# Side-chain replacements in a minibinder against a bacterial peroxiredoxin

An arginine stands out at this site on a bacterial thioredoxin-dependent peroxiredoxin, an enzyme that reduces peroxides. It offers a positive charge on a surface otherwise built from aromatic loop residues, helical patches and accessible backbone.

Target sequence: MVAWVAFPALAAPMPKTMLEPGVTAPDFTLPATLAGHDYTFALKQALAKGPVVLYFFPAAYTSGCDLEAHTFSTHAAQFAKAGASILGVSENSIAMLNKFEIDPNFCAGKFPIASDPSGSIGALYGVKLYPPQKGAKTIHGQTITHGFFARTTFVIAPDGKVVASMSSEKDGISPIQHVTRSLAIVQRLHEHKTP

The starting design is an 83-residue helical minibinder: MASPRAREALERFMRLIEEMEKKPPGPADVFPLNMKLDELNLIVVKGEADPEFMEEVRRKISRSKLRRFPRGLMLRLRRIYRQ

This is the structural model for those sequences.
Amino acid sequence: MVAWVAFPALAAPMPKTMLEPGVTAPDFTLPATLAGHDYTFALKQALAKGPVVLYFFPAAYTSGCDLEAHTFSTHAAQFAKAGASILGVSENSIAMLNKFEIDPNFCAGKFPIASDPSGSIGALYGVKLYPPQKGAKTIHGQTITHGFFARTTFVIAPDGKVVASMSSEKDGISPIQHVTRSLAIVQRLHEHKTP
Amino acid sequence: MASPRAREALERFMRLIEEMEKKPPGPADVFPLNMKLDELNLIVVKGEADPEFMEEVRRKISRSKLRRFPRGLMLRLRRIYRQ
């Protein structure tokens, strides 16, 4: 059995498209912020408490991402009533996300946002990552120099299975619809305890 | 009465649709086009659009050859501006 110690673990193949319902969600940890406090988010710990709505977004302080974050924050009580937690993920630095997450116009400190600066966690989930877009600026005129996740949302059941996945590019849905569709799914899980 | 900002967004939207009709977007165009549509969505949500503004948006969409667009973009255009 010496060969077992000598071989590095083979990495699972990266998915080429967003994970489909029925697959096991890859576990991960990421630097995150909630109510202005930095911490390490762990998916396994969150799933022990209930379903997780995991959404990847292009960039903080852009129109769609601001709208999506605000809509999640105004529905945060409904997600909590359904036993679900929310995590947003982008390539933004943790410092930028700290400001974005506490802003009352956006996340309002209601749910955590995590930083995936290399895009490696998005890659585990098959989320498309675009290179920095030439001339792209925040609503405040700041140049955006990081990559952009395609807007993609997963609903993960407590057993770690993906029960839904959706993307703006594939499904033709708005930032608001990412929120309302994921809420409907976790409400259905809560009422029936089935995927 | 649409605000000046909302009117500018409507004009950008109209030009965007016209350009897509001349040269239908490919898969690589979907992401940047969605970001532009998100700007219009935000203007509407902020209440800066009025019924006449929304009727012009719906009319433009109804006259467009949406079947020539990538499916996700076609679906979004039909959903976002439908009353």

All structures and outcomes here are computed, so they are plausible predictions that no measurement has verified.

That arginine, target R151, forms a salt bridge with D38 on the binder's helix 2. Along the same helix, V30 meets target E169, F31 sits among target P58, Y130, Q133 and F148, and N41, L42 and V45 gather around target L67. On helix 4, R76 lies against target G172, while R79 hydrogen-bonds to the backbone of target D171 and G172. Each step modifies the working design, meaning the best variant up to that point.

## F31L and R76N

When F31L and R76N are introduced into the starting design, predicted binding is greatly weakened. The binder can no longer be placed reliably, so there are no new contacts to read. Losing the aromatic ring near target F148 or the long side chain at target G172 could each be responsible.

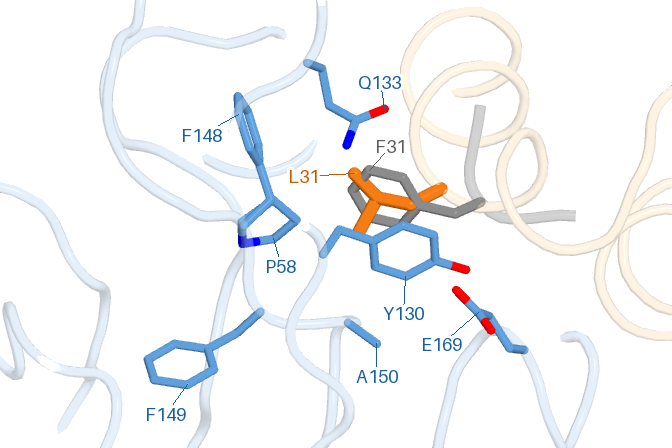
F31L, with the old side chain gray, the new one orange and the target's residues, including P58, Y130 and F148, blue. Dashes in these pictures mark polar contacts in a single prediction; the description keeps to bonds found in a majority of the models.

## F31H, V45Y and R76H

For F31H, V45Y and R76H together, the computed call is strongly unfavorable. Again no dependable binding geometry emerges. Histidine keeps a ring at binder position 31, but a smaller, more polar one that may suit the hydrophobic surroundings poorly. Its effect cannot be separated from the others, and the starting design stays.

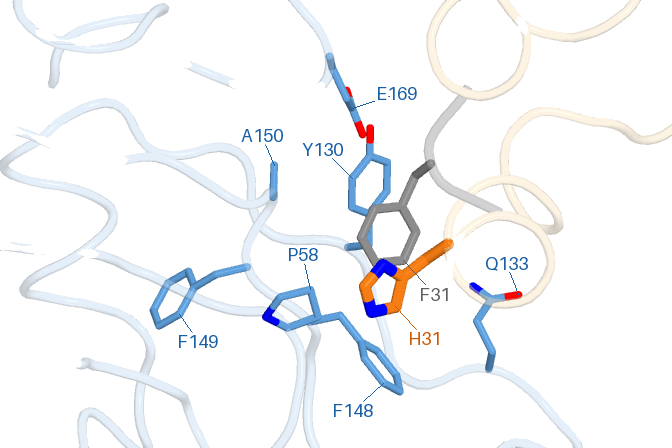
F31H among target P58, Y130, Q133 and F148.

## P32M, L42D and V45A

The variant carrying P32M, L42D and V45A gives a predicted affinity gain. On helix 2, M32 reaches target Q133, where proline had no stable contact. D42 stays against target S63, while binder positions 41, 42 and 45 all ease away from target L67. Binder R5 gains a hydrogen bond to target S63, and binder M35 meets target P58.

Removing a proline may steady the helix, and aspartate may suit the serine better than leucine does, but neither idea is tested alone. All three replacements enter the working design.

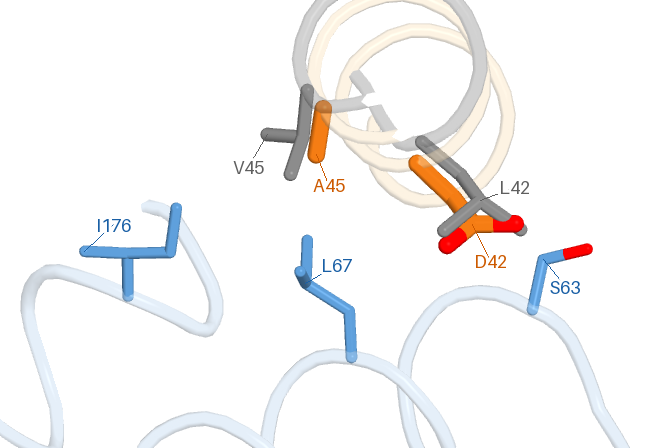
L42D and V45A beside target S63, L67 and I176.

## N41D and S64A

If N41D with S64A is tested, it is expected to come out ahead of the working design. Binder residue 41 only grazes target L67, S174 and P175 in either form, and residue 64, in a binder loop, makes no lasting contact. The contacts do not explain the gain. Both replacements are carried forward.

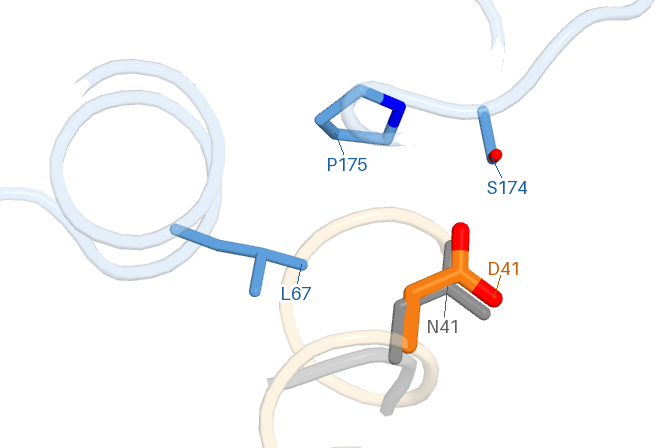
N41D near target L67, S174 and P175.

## R76L

When R76L alone is introduced, modelled binding is sharply weakened. The arginine rested against target G172, whereas leucine merely brushes that region. Nearby, binder R79 trades its hydrogen bonds to the backbone of target D171 and G172 for one to I173. This suggests that R76 helps hold helix 4 in register with the loop, and it is retained.

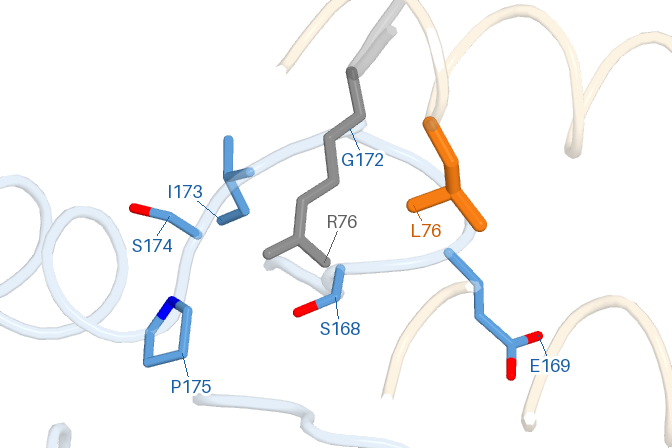
R76L beside target S168, E169, G172 and I173.

## A28E and G72S

The computed verdict on A28E with G72S is unfavorable. On helix 2, E28 leans on target Y130 and P131. On helix 4, where glycine made only glancing contact, S72 hydrogen-bonds to the backbone of target E169 and meets K170 and D171. Binder R79, however, loses its bond to target D171. The added contacts may come at the expense of a better seating, and neither replacement is kept.

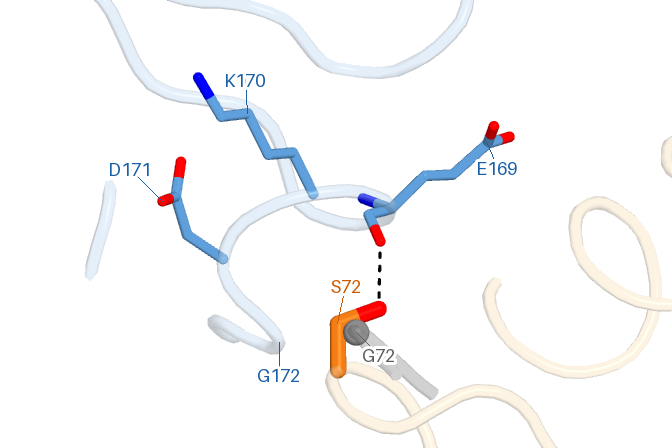
G72S alongside target E169, K170, D171 and G172.

## D42T, L75V and R79N

Combining D42T, L75V and R79N gives a predicted affinity loss. T42 hydrogen-bonds to target S63 as binder R5 lets go of it, and V75 settles against target G172. N79 loses the arginine's bonds to the target backbone, probably because it is too short. That is a plausible cause, though not an isolated one, and the set is dropped.

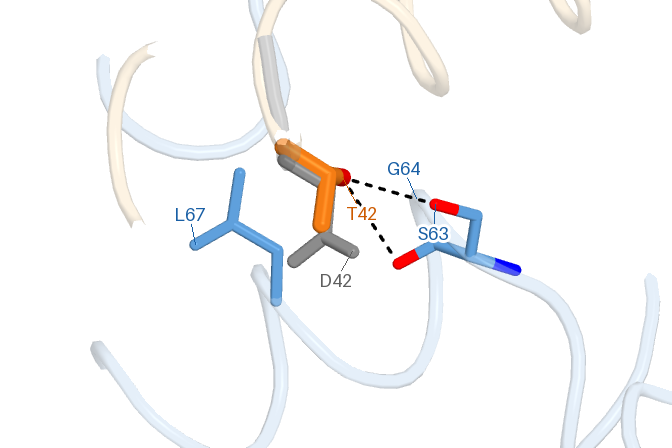
D42T next to target S63, G64 and L67.

## F13I

F13I is predicted to finish ahead of the working design. Neither side chain at this helix 1 position holds a contact with the target, and the only interface change is that binder D38 leaves target G64. The contacts offer no explanation, although isoleucine might fit better among the binder's own helices. F13I joins the working design.

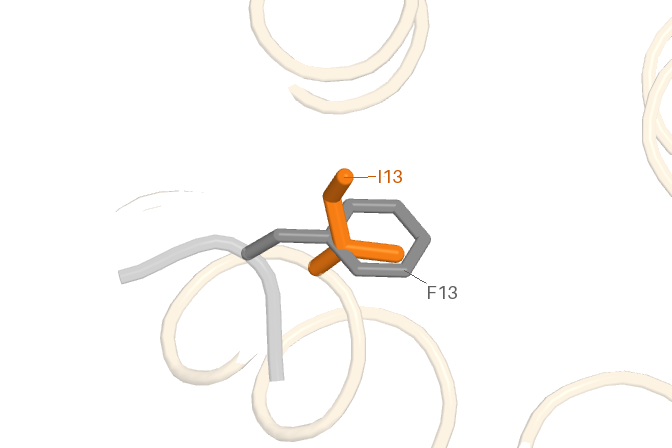
F13I, with no target residue close enough to be drawn.

## I17L, D42Y and G72S

With I17L, D42Y and G72S introduced, predicted binding is weakened. Residue 17, on helix 1, remains off the interface. Y42 keeps the contact with target S63 but not L67, and binder R5 loses its hydrogen bond. S72 again bonds to the backbone of target E169, and again the variant is set aside, so an extra hydrogen bond is no guarantee of improvement.

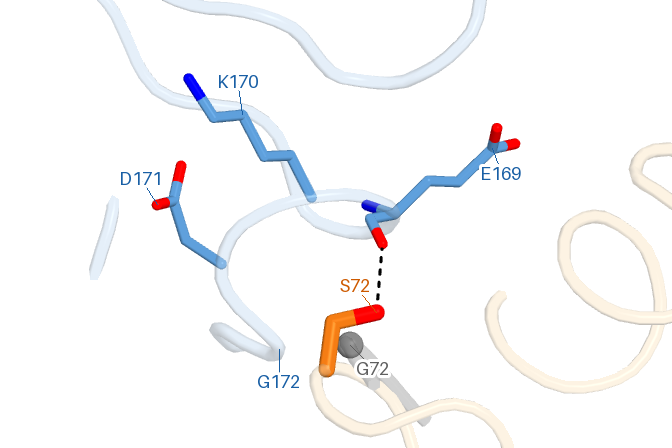
G72S with the target stretch from E169 to G172.

## R5S, E39Q and R76K

For R5S, E39Q and R76K, the modelled call is unfavorable. S5 gives up the hydrogen bond to target S63, although Q39 stays against that serine and binder D42 now bonds to it. K76 remains on target G172 and bonds to the backbone of I173, while binder R79 releases target D171. Lysine may be only a partial substitute for arginine, but R5S could also account for the loss. Nothing is carried forward.

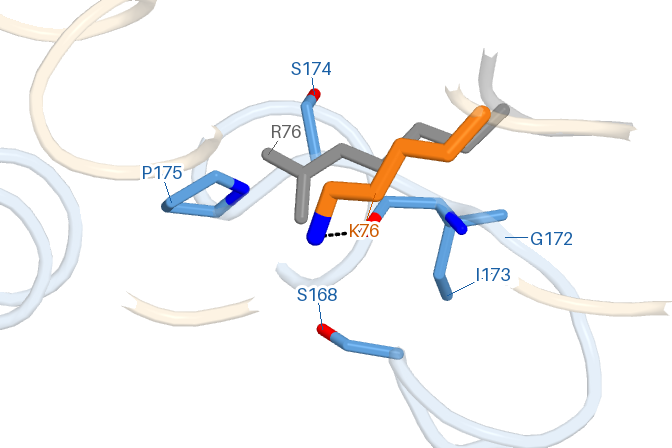
R76K near target G172, I173 and S174.

## M32R, N34F and D42Y

The variant with M32R, N34F and D42Y shows roughly equal predicted affinity. Faint helix 2 contacts become firmer: R32 hydrogen-bonds to target Q133, and F34 lies across target S168, E169 and G172. Y42 touches target S63 and L67, as aspartate did. Meanwhile binder R5 and V30 lose target S63 and E169, respectively. Gains and losses may cancel, and the working design is unchanged.

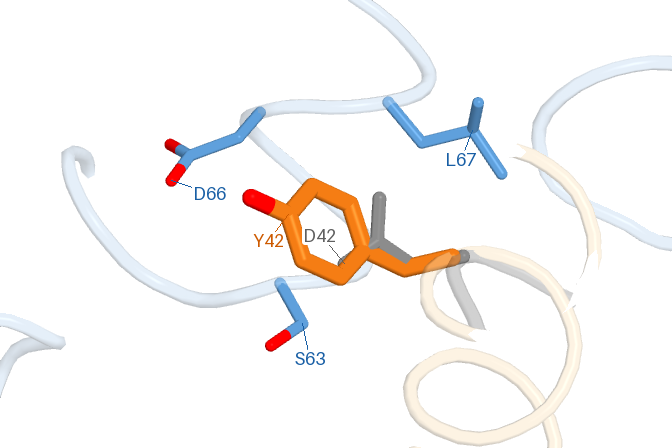
D42Y beside target S63, D66 and L67.

## F31V

Tested alone, F31V is expected to fall far behind the working design. Valine still meets target Y130 and Q133 but no longer reaches P58 or F148, and binder M35 also loses target P58. The pocket appears to need a large, flat hydrophobic group to span it, which fits the earlier variants containing leucine and histidine. F31 stays.

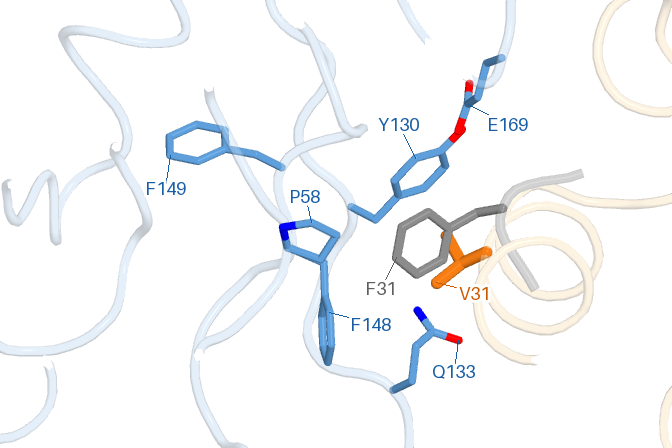
F31V among target P58, Y130, Q133 and F148.

## G72V

When G72V is introduced, computed binding is weakened. Valine presses against target E169, K170 and D171, a stretch that glycine only skimmed, and binder V30 loses its hold on target E169. A side chain here probably acts as a wedge between the two proteins, consistent with both serine variants. Glycine is kept.

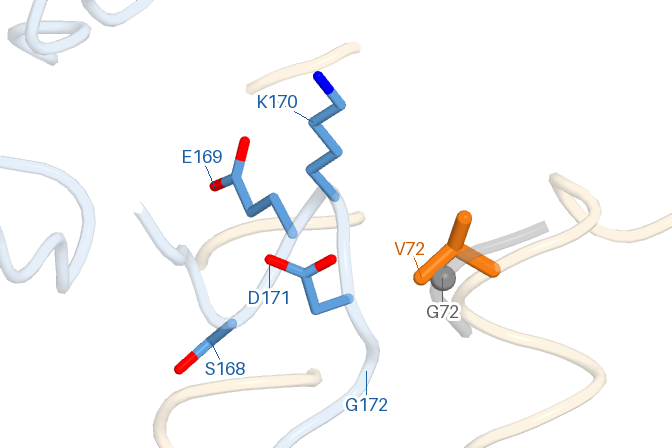
G72V beside target E169, K170 and D171.

## R76F

The prediction for R76F is strongly unfavorable. Phenylalanine loses target G172 and finds no stable partner, while binder R79 loses its bond to target D171 and binder V30 leaves target E169. New contacts, including a bond from binder R71 to the backbone of target K170, do not compensate. As with leucine, hydrophobic bulk seems unable to replace arginine against this loop, so R76 remains.

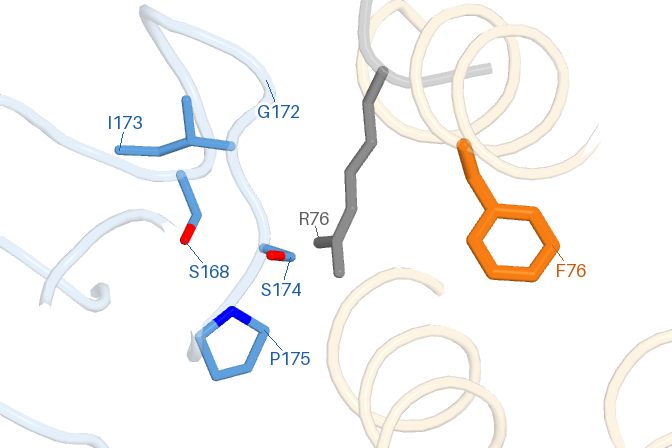
R76F near target S168, G172 and S174.

## R76D and R79K

Pairing R76D with R79K gives a large predicted affinity loss. D76 still touches target G172, but K79 keeps none of the arginine's backbone bonds. Aspartate brings negative charge toward a segment carrying target E169 and D171, and lysine lacks the forked group that lets arginine bridge neighboring carbonyls. Either could matter, and both are dropped.

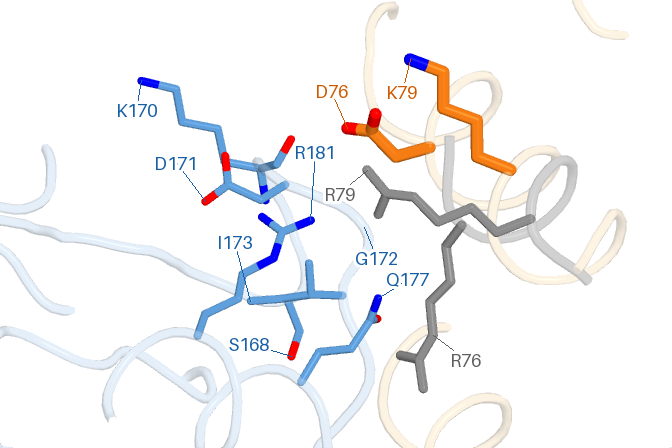
R79K and R76D with target D171, G172, I173 and R181.

## D42H and G72R

D42H with G72R is predicted to come out far behind the working design. H42 adds hydrogen bonds to target S63 and keeps L67. R72 puts a long side chain against target E169 and K170, and binder V30 loses target E169, as it did with G72V. Crowding at position 72 is the likelier cause, though histidine may contribute. Neither is kept.

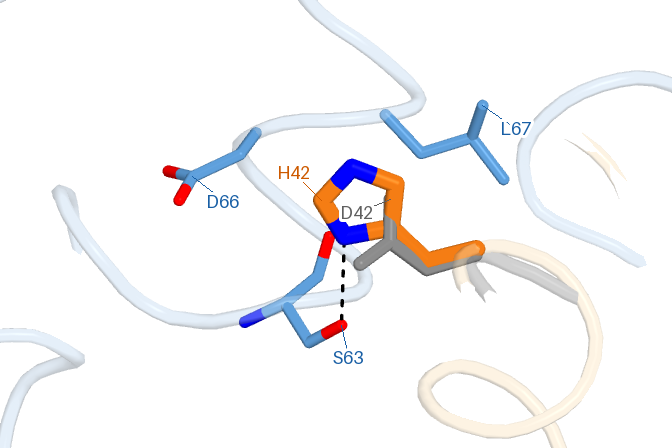
D42H next to target S63, D66 and L67.

## R5E, D42Y and G72R

When R5E, D42Y and G72R are introduced, modelled binding is greatly weakened. E5 has no bond to target S63, Y42 loses target L67, and R72 again meets target E169 and K170 as binder V30 disengages. The repeated pattern supports crowding at position 72 without isolating it. The working design stands.

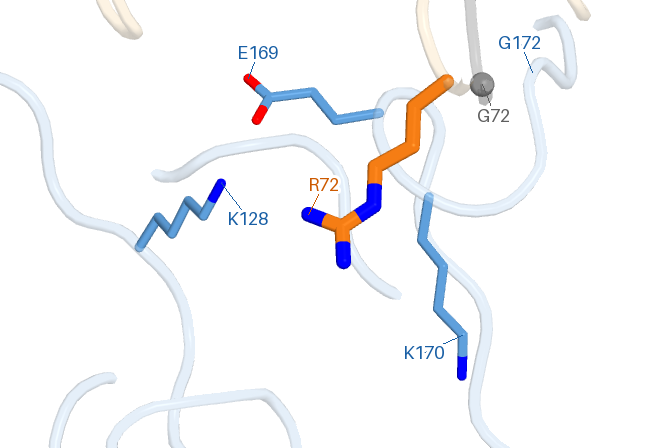
G72R with target K128, E169, K170 and G172.

## E39M and R76M

For E39M with R76M, the computed call is strongly unfavorable. M39 rests on target S63 much as glutamate did, but residue 76 shifts from target G172 to E169. Binder R79 stays beside the loop yet loses its backbone hydrogen bonds. Given the single replacements at position 76, methionine probably falls short by offering length without arginine's charged tip. The pair is not adopted.

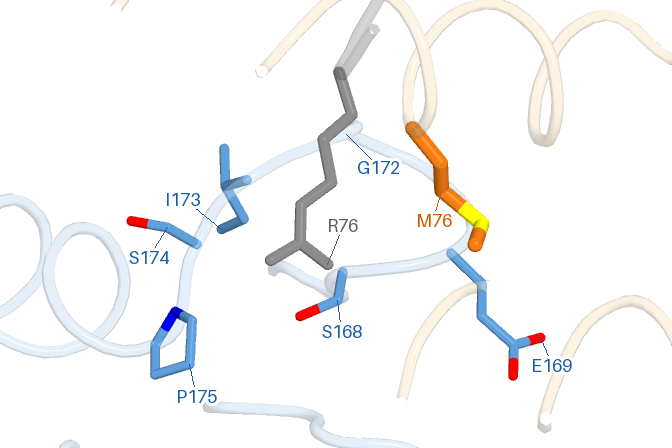
R76M near target E169, G172 and I173.

## The resulting design and what the target wants

The best design overall is the one reached with F13I, which also carries P32M, N41D, L42D, V45A and S64A. Its predicted binding ranks far above that of the start, and its interface is modelled with confidence.

Final sequence: MASPRAREALERIMRLIEEMEKKPPGPADVFMLNMKLDELDDIVAKGEADPEFMEEVRRKISRAKLRRFPRGLMLRLRRIYRQ

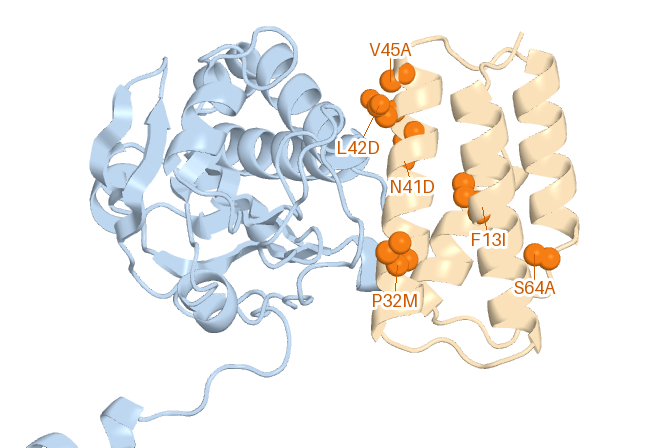
The whole final complex, with the target pale blue, the binder pale orange and side chains that differ from the start as orange spheres.

The predictions favor a binder anchored through helices 2 and 4. On helix 2, they call for phenylalanine at position 31, spanning target P58, Y130, Q133 and F148. On helix 4, they call for arginine at position 76, against target G172. Single replacements support both choices. Arginine also looks preferable at position 79, where it bonds to the target backbone despite the like charge of target R181 nearby, although it is only ever replaced in combination.

Around these anchors, binder D38 keeps its salt bridge with target R151 and binder V30 rests on target E169, but neither is varied. Near target S63, the favored arrangement has binder R5 donating a hydrogen bond, with E39 and D42 alongside. Positions off the interface also deserve attention, as isoleucine at binder position 13 shows.

The predictions argue against shrinking F31, putting hydrophobic or acidic residues at position 76, and giving G72 a side chain. They tend to favor preserving the aromatic fit and the arginine contacts with the target loop over adding new contacts around them.